Shaping a minibinder for ribosomal protein eL30

The target is eL30, a protein of the large ribosomal subunit, here from Candidatus Lokiarchaeota. Its binding site combines an aromatic loop with the polar start of a nearby helix. Every structure and binding outcome described here is computed, not measured.

Target sequence: MSYKRGQQKLKKRKRTSAKLSFDENKEINVAVKTGKVLLGTKSVLKQLSMGDLKLLILANNAPKQVVDQIKLFNNCLETPVPIFTSKNSSWDLGAVCAKPFWVSTVGILSEGNSSILKVIK

Starting binder, 78 residues: GREEFIEAYKEAFEEVKELFKEYVEKNGEEYEDQFEDFVLGNEEIIKEMEDPNVYEEIFEKNYAPLIAFREYLRKELQ

Modelled complex:
Amino acid sequence: MSYKRGQQKLKKRKRTSAKLSFDENKEINVAVKTGKVLLGTKSVLKQLSMGDLKLLILANNAPKQVVDQIKLFNNCLETPVPIFTSKNSSWDLGAVCAKPFWVSTVGILSEGNSSILKVIK
Amino acid sequence: GREEFIEAYKEAFEEVKELFKEYVEKNGEEYEDQFEDFVLGNEEIIKEMEDPNVYEEIFEKNYAPLIAFREYLRKELQ
């Protein structure tokens, strides 16, 4: 009887964590804190040529110039990196990344403990 | 009107841009990327305010964040 109770308690803990709805902002923040992430357009463009990016995130108001540059560089790769447009403005995306400044582009090298890669279809 | 909203935004943007330049000089080249994003983003905001149908909404959405960033930079540069 105690064996069964122990297993159910473990399932409950995991299940509670897994049942939370997907929260884009939480997952981005967790990726920044526990993973490997690049903030800013210039850093991301440089890293595109070096590889290892798993996901590109653009603010919903990223300037056309930024979007065009990211897409241009990305399309030159043998395997383009998936692009996700965030619901956040660049100001809000900066705040989600725990930075006091504007962030138009985020590059994910490692998602860490986040589930942010689930935005990839 | 719209011209007054645009001028108020531009004035704040130029002030914050100068403070951010000083912040980058003090804190290192690693912040140059964020500075460039800040400049391009706010230039786009100003361009969007040229639309007479949405300029007030654009201003209201973005002006408070710009002023909040100004105050952050002022504290960091003291």
């Amino acid at each position: 009887m105690s064996y069964k109770r122990g297993q159910q308690k473990l399932k409950k803990r995991k299940r509670t964590s897994a049942k939370l709805s997907f929260d884009e902002n939480k997952e981005i923040n967790v990726a920044v804190k526990t993973g490997k992430v690049l903030l800013g357009t210039k850093s991301v463009l440089k890293q595109l040529s070096m590889g290892d990016l798993k996901l590109l995130i653009l603010a919903n108001n990223a300037p056309k110039q930024v979007v065009d540059q990211i897409k241009l560089f990305n399309n030159c790769l043998e395997t383009p990196v998936p692009i996700f447009t965030s619901k956040n403005s660049s100001w809000d995306l900066g705040a989600v990344c725990a930075k006091p400044f504007w962030v138009s582009t985020v590059g994910i090298l490692s998602e860490g403990n986040s589930s942010i890669l689930k935005v990839i279809k | 009107g719209r011209e007054e909203f645009i001028e108020a935004y531009k004035e704040a943007f130029e002030e914050v841009k100068e403070l951010f330049k000083e912040y980058v000089e003090k804190n290192g080249e690693e912040y140059e990327d964020q500075f460039e994003d800040f400049v391009l983003g706010n230039e786009e905001i100003i361009k969007e305010m040229e639309d007479p149908n949405v300029y007030e909404e654009i201003f209201e959405k973005n002006y408070a964040p710009l002023i909040a960033f100004r105050e952050y930079l002022r504290k960091e540069l003291q």

Initially, the binder's D33 and D37 hydrogen-bond to the target helix that begins at T41. Binder residues including F38, P65, F69 and Y72 gather around the target's W91, P100, F101 and W102. Each step makes one or more replacements in the current lead, the best design so far.

Step 1 is Q34→Y, which in the model makes the binder much stickier toward the target. The glutamine, on the binder's second helix, touched only the target's F101, while tyrosine also reaches L39 and V103. Its broad ring probably covers this greasy patch better than a flexible amide can. Y34 joins the current lead.

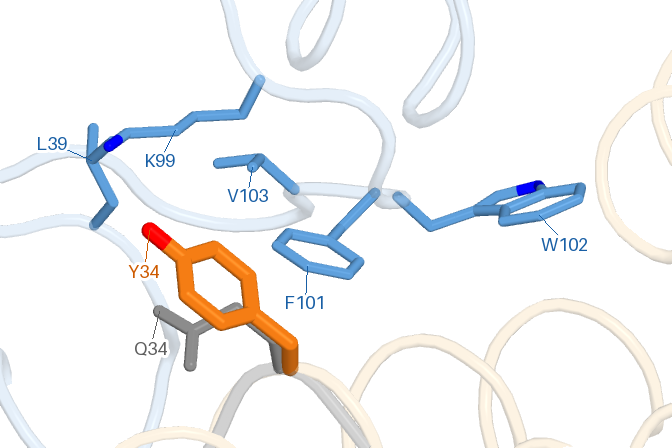
Q34→Y, with the old side chain in gray, the new one in orange, and target residues including L39, F101 and V103 in blue. Only one of the repeated predictions is pictured each time, with dashes for its possible hydrogen bonds; the text follows the consensus of the predictions, so the two can differ.

Step 2, Y34→L, is predicted to diminish binding sharply. The leucine variant cannot be placed reliably on the target, so there are no contacts to compare. Being hydrophobic is apparently not enough here, and tyrosine stays.

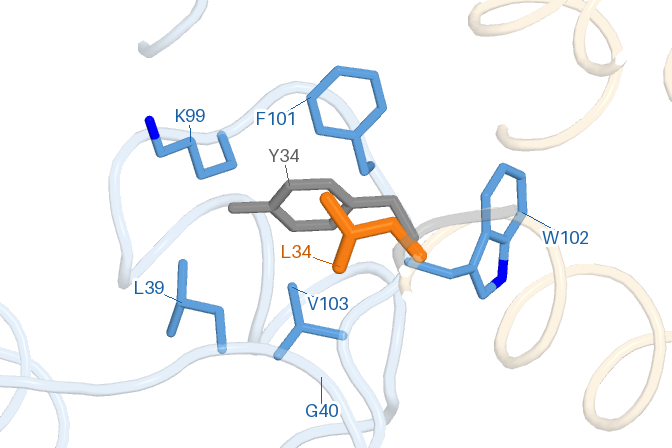
Y34→L beside the target's L39, F101 and V103.

Step 3 pairs D37→E with P65→K, and predicted binding remains comparable. Glutamate keeps the hydrogen bonds to the target's T41, although a bond to the S104 backbone becomes a simple contact. On the third helix, lysine leans against the target's W91 as proline did, while binder F69 loses touch with it. With no clear gain, neither replacement is kept.

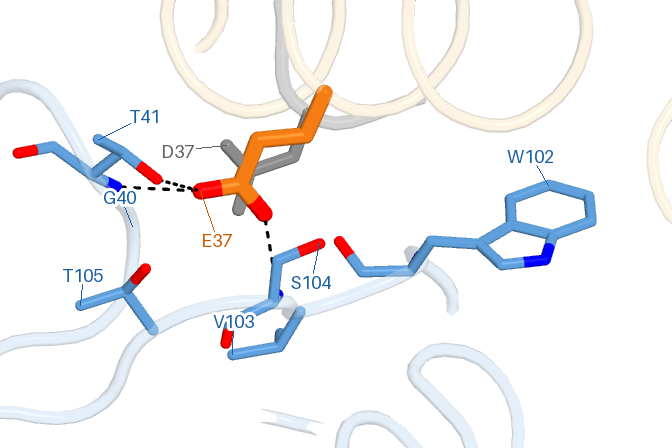
D37→E near the target's T41 and S104.

Step 4 places N42→M in the current lead and shifts modelled binding strongly for the better. This second-helix asparagine only grazed the target's W102, whereas methionine settles against it. A flexible, nonpolar chain suits a tryptophan ring, and that seems to outweigh losing binder Y34's contact with target V103 and binder D37's bond to target S104. M42 is carried forward.

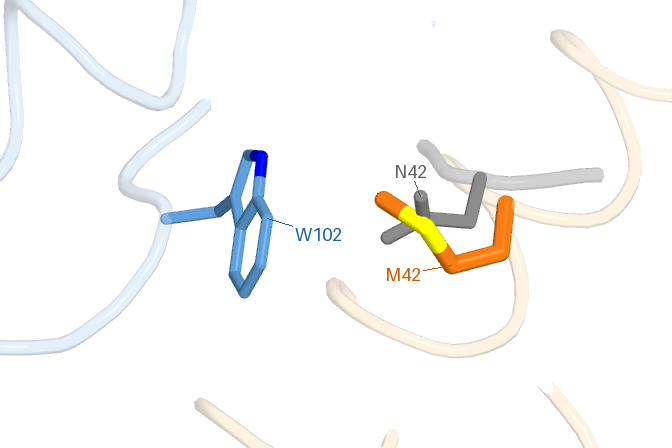
N42→M next to the target's W102.

After step 5, Y34→E with L40→E, the binder is expected to bind far more loosely. E34 still touches the target's F101 but gives up L39. E40 trades contact with the target's Q65 for a salt bridge to its K42. The binder also shifts, and its D33 loses a bond to the target's T41 backbone. A charge on the greasy patch is a plausible culprit, though the two effects cannot be separated. Both are dropped.

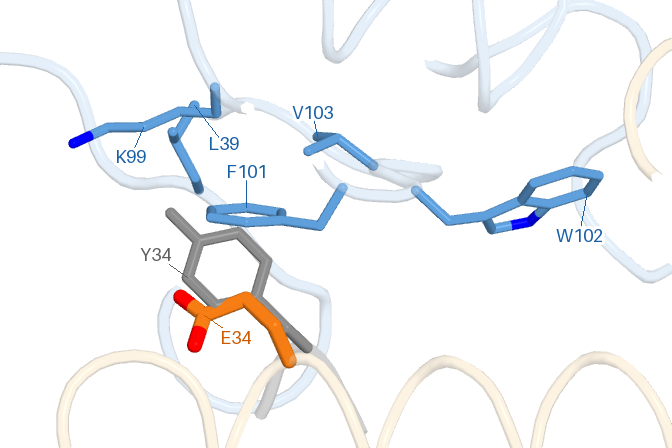
Y34→E with the target's L39, K99 and F101.

In step 6, Y72→G makes the modelled binder less sticky. The third-helix tyrosine rested on the target's P100, a common pairing of aromatic ring and proline, and glycine has no side chain to take its place. New contacts elsewhere with the target's W91 apparently do not compensate, so Y72 remains.

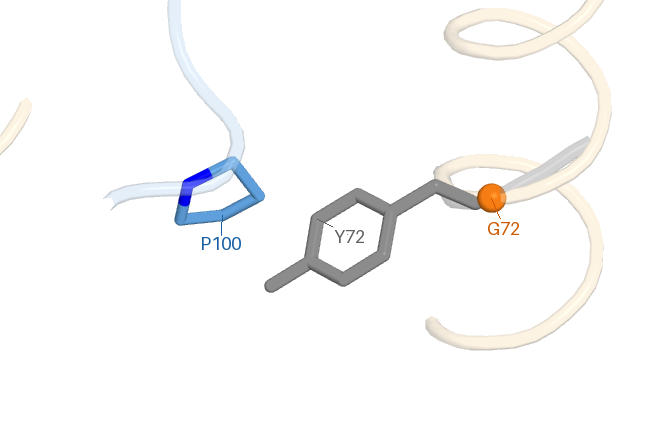
Y72→G beside the target's P100.

Step 7, F38→A with Y72→F, greatly diminishes predicted binding. Phenylalanine still meets the target's P100, and alanine, on the second helix, still meets its W102, but binder M42 loses that tryptophan. Removing the large ring at 38 may undermine the packing there, although the missing hydroxyl at 72 could also matter. The current lead is unchanged.

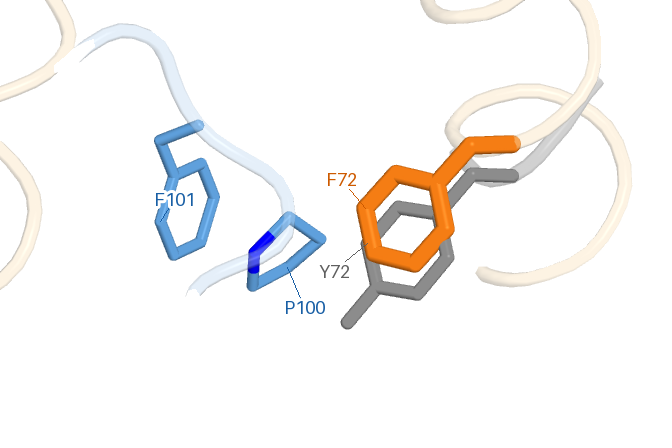
Y72→F near the target's P100 and F101.

Step 8 tries F38→V alone, and computed binding deteriorates badly. Phenylalanine lay against the target's W102, while the valine variant yields no trustworthy arrangement to inspect. A short, branched side chain may fill the space poorly and be less comfortable in a helix. F38 stays.

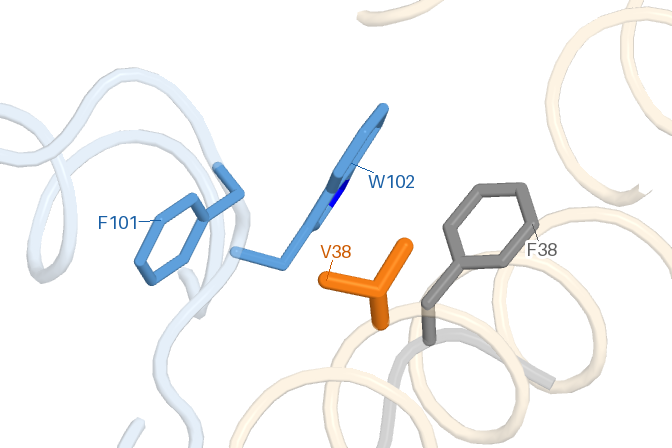
F38→V alongside the target's F101 and W102.

Step 9 puts Y55→A and F69→T into the third helix, shifting predicted binding far in the wrong direction. Position 55 has no lasting target contact either way. F69 touched the target's W91, F101 and W102, whereas threonine merely brushes the tryptophans. That lost packing could explain the result, but Y55 might also support the binder's own fold. Neither is kept.

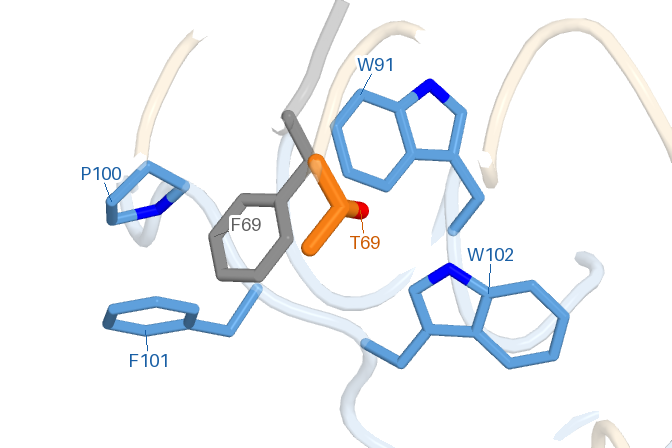
F69→T among the target's W91, P100, F101 and W102.

After step 10, L40→A with P65→S, the binder is expected to hold on much more weakly. Alanine touches the target's P63 instead of Q65, and serine meets both its W91 and W102. These contacts do not readily explain so large a drop, and the pair is discarded.

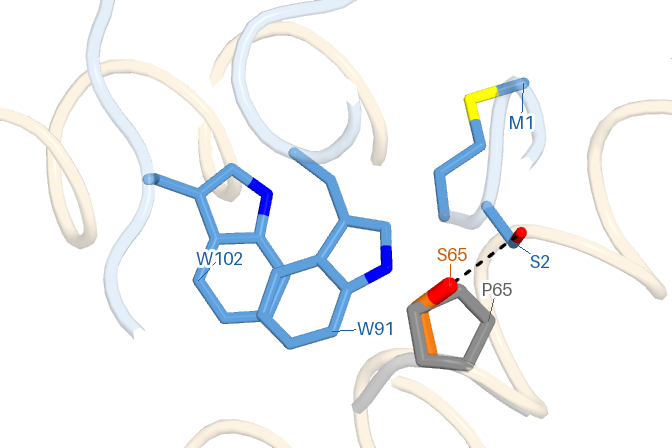
P65→S near the target's W91 and W102, with the old binder laid onto the new pose.

In step 11, M42→I leaves the binder far less sticky in the prediction. Both side chains reach the target's W102, so contact alone does not account for it. Isoleucine branches near the backbone and may be unable to follow the ring as methionine does. M42 stays.

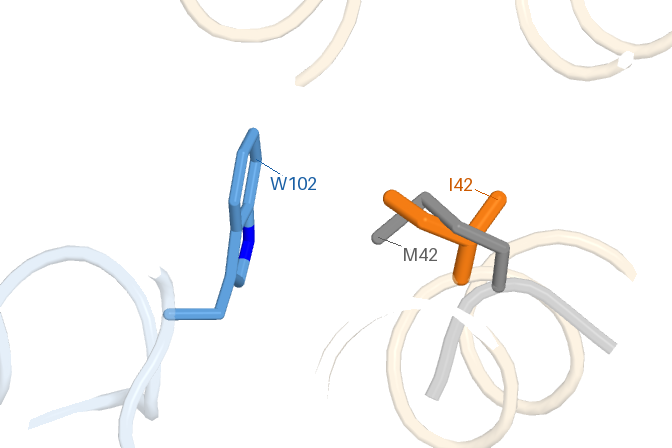
M42→I beside the target's W102.

Step 12, Y72→A, is predicted to weaken binding greatly. Alanine hardly reaches the target's P100, and the binder's F38 and F69 both lose the target's W102. Together with the glycine result, this suggests that a large side chain at 72 helps seat the neighboring interface. Tyrosine is retained.

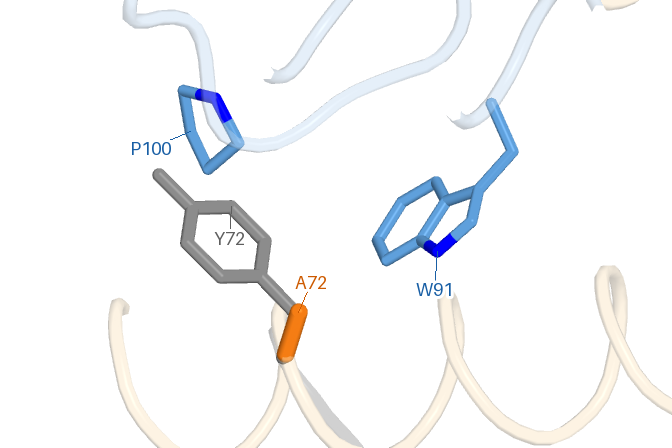
Y72→A near the target's W91 and P100, with the old binder laid onto the new pose.

Step 13 combines P65→S and L66→F, and modelled binding deteriorates steeply. Proline lay against the target's W91, and leucine just skimmed its W102. The variant's placement is too uncertain to say what becomes of either contact, and the current lead stands.

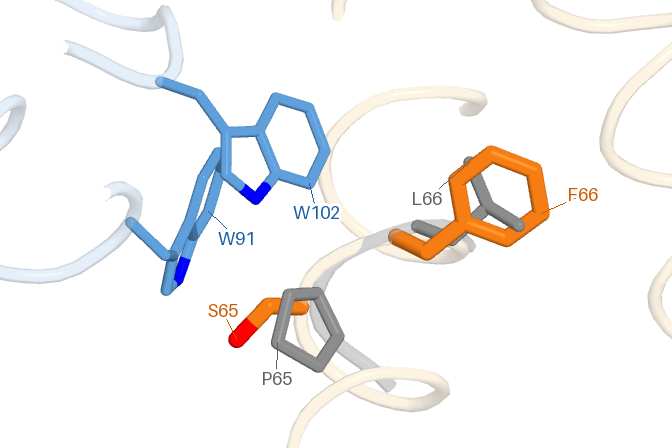
P65→S and L66→F by the target's W91 and W102, with the variant laid onto the earlier design's pose.

Step 14 brings L40→I and F69→Q into the current lead, shifting predicted binding favorably. Isoleucine keeps contact with the target's Q65 and adds P63. Glutamine gives up aromatic packing but hydrogen-bonds to the target's P100 backbone, which the shorter threonine in step 9 did not do. Elsewhere, binder Y34 regains target V103, binder D37 gains a backbone hydrogen bond to target W102, and binder F38 moves from that tryptophan to W91. Neither replacement can take sole credit, and both are carried forward.

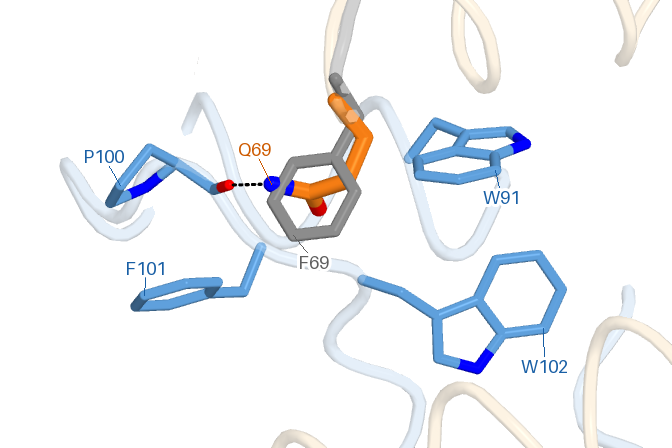
F69→Q among the target's W91, P100, F101 and W102.

After step 15, E44→F with K61→F, the binder is expected to bind much more loosely. F44 touches the target's P63 as glutamate did, and F61 meets its S89 where lysine had grazed W91. Binder D37 swaps its bond to target W102 for one to S104, and binder F38 slips back from target W91 to W102. The added rings may disturb the fit, and both are dropped.

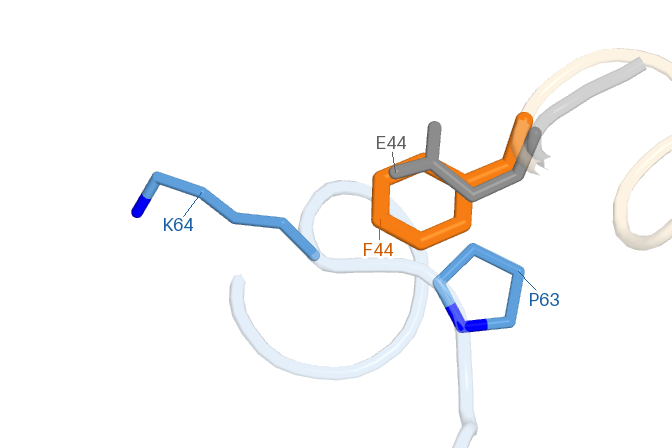
E44→F next to the target's P63 and K64.

In step 16, M42→L with Y72→W makes the modelled binder less sticky. Leucine still touches the target's W91 and W102, and tryptophan its P100 and F101, but binder D33 loses its bond to the target's T41 backbone. The altered shapes may nudge that polar anchor out of place. Neither replacement is kept.

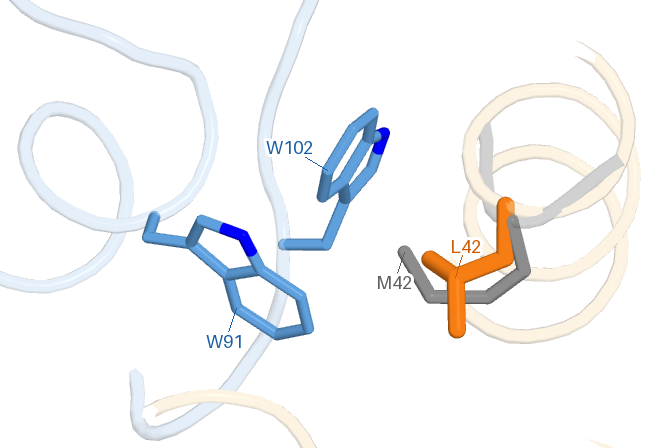
M42→L with the target's W91 and W102.

The best design overall comes from step 14 and carries Q34→Y, L40→I, N42→M and F69→Q. It is predicted to bind far better than the start, with a confidently modelled interface.

Final sequence: GREEFIEAYKEAFEEVKELFKEYVEKNGEEYEDYFEDFVIGMEEIIKEMEDPNVYEEIFEKNYAPLIAQREYLRKELQ

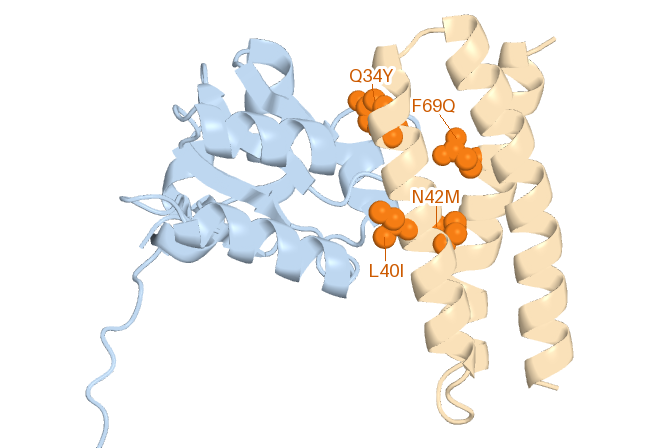
The final complex, with the target in pale blue, the binder in pale orange and the replaced side chains as orange spheres.

The predictions favor a binder that joins a polar anchor to close packing around the target's aromatic loop. Binder D33 and D37 supply the anchor at the target's T41 to S43, where acidic side chains suit the exposed backbone of a helix start, and binder E36 adds a salt bridge to target K42. For packing, they favor tyrosine at 34 over the target's L39, F101 and V103, phenylalanine at 38 and methionine at 42 against its tryptophans, and tyrosine at 72 on its P100. Isoleucine at 40 and a hydrogen-bonding glutamine at 69 are supported as a pair.

The same predictions argue against leucine at 34, valine at 38, isoleucine at 42 and tiny residues at 72. Paired replacements also caution against acids at 34 and 40, serine at 65, and added rings at 44 and 61. On this surface, the shape of a side chain appears to matter as much as its greasiness.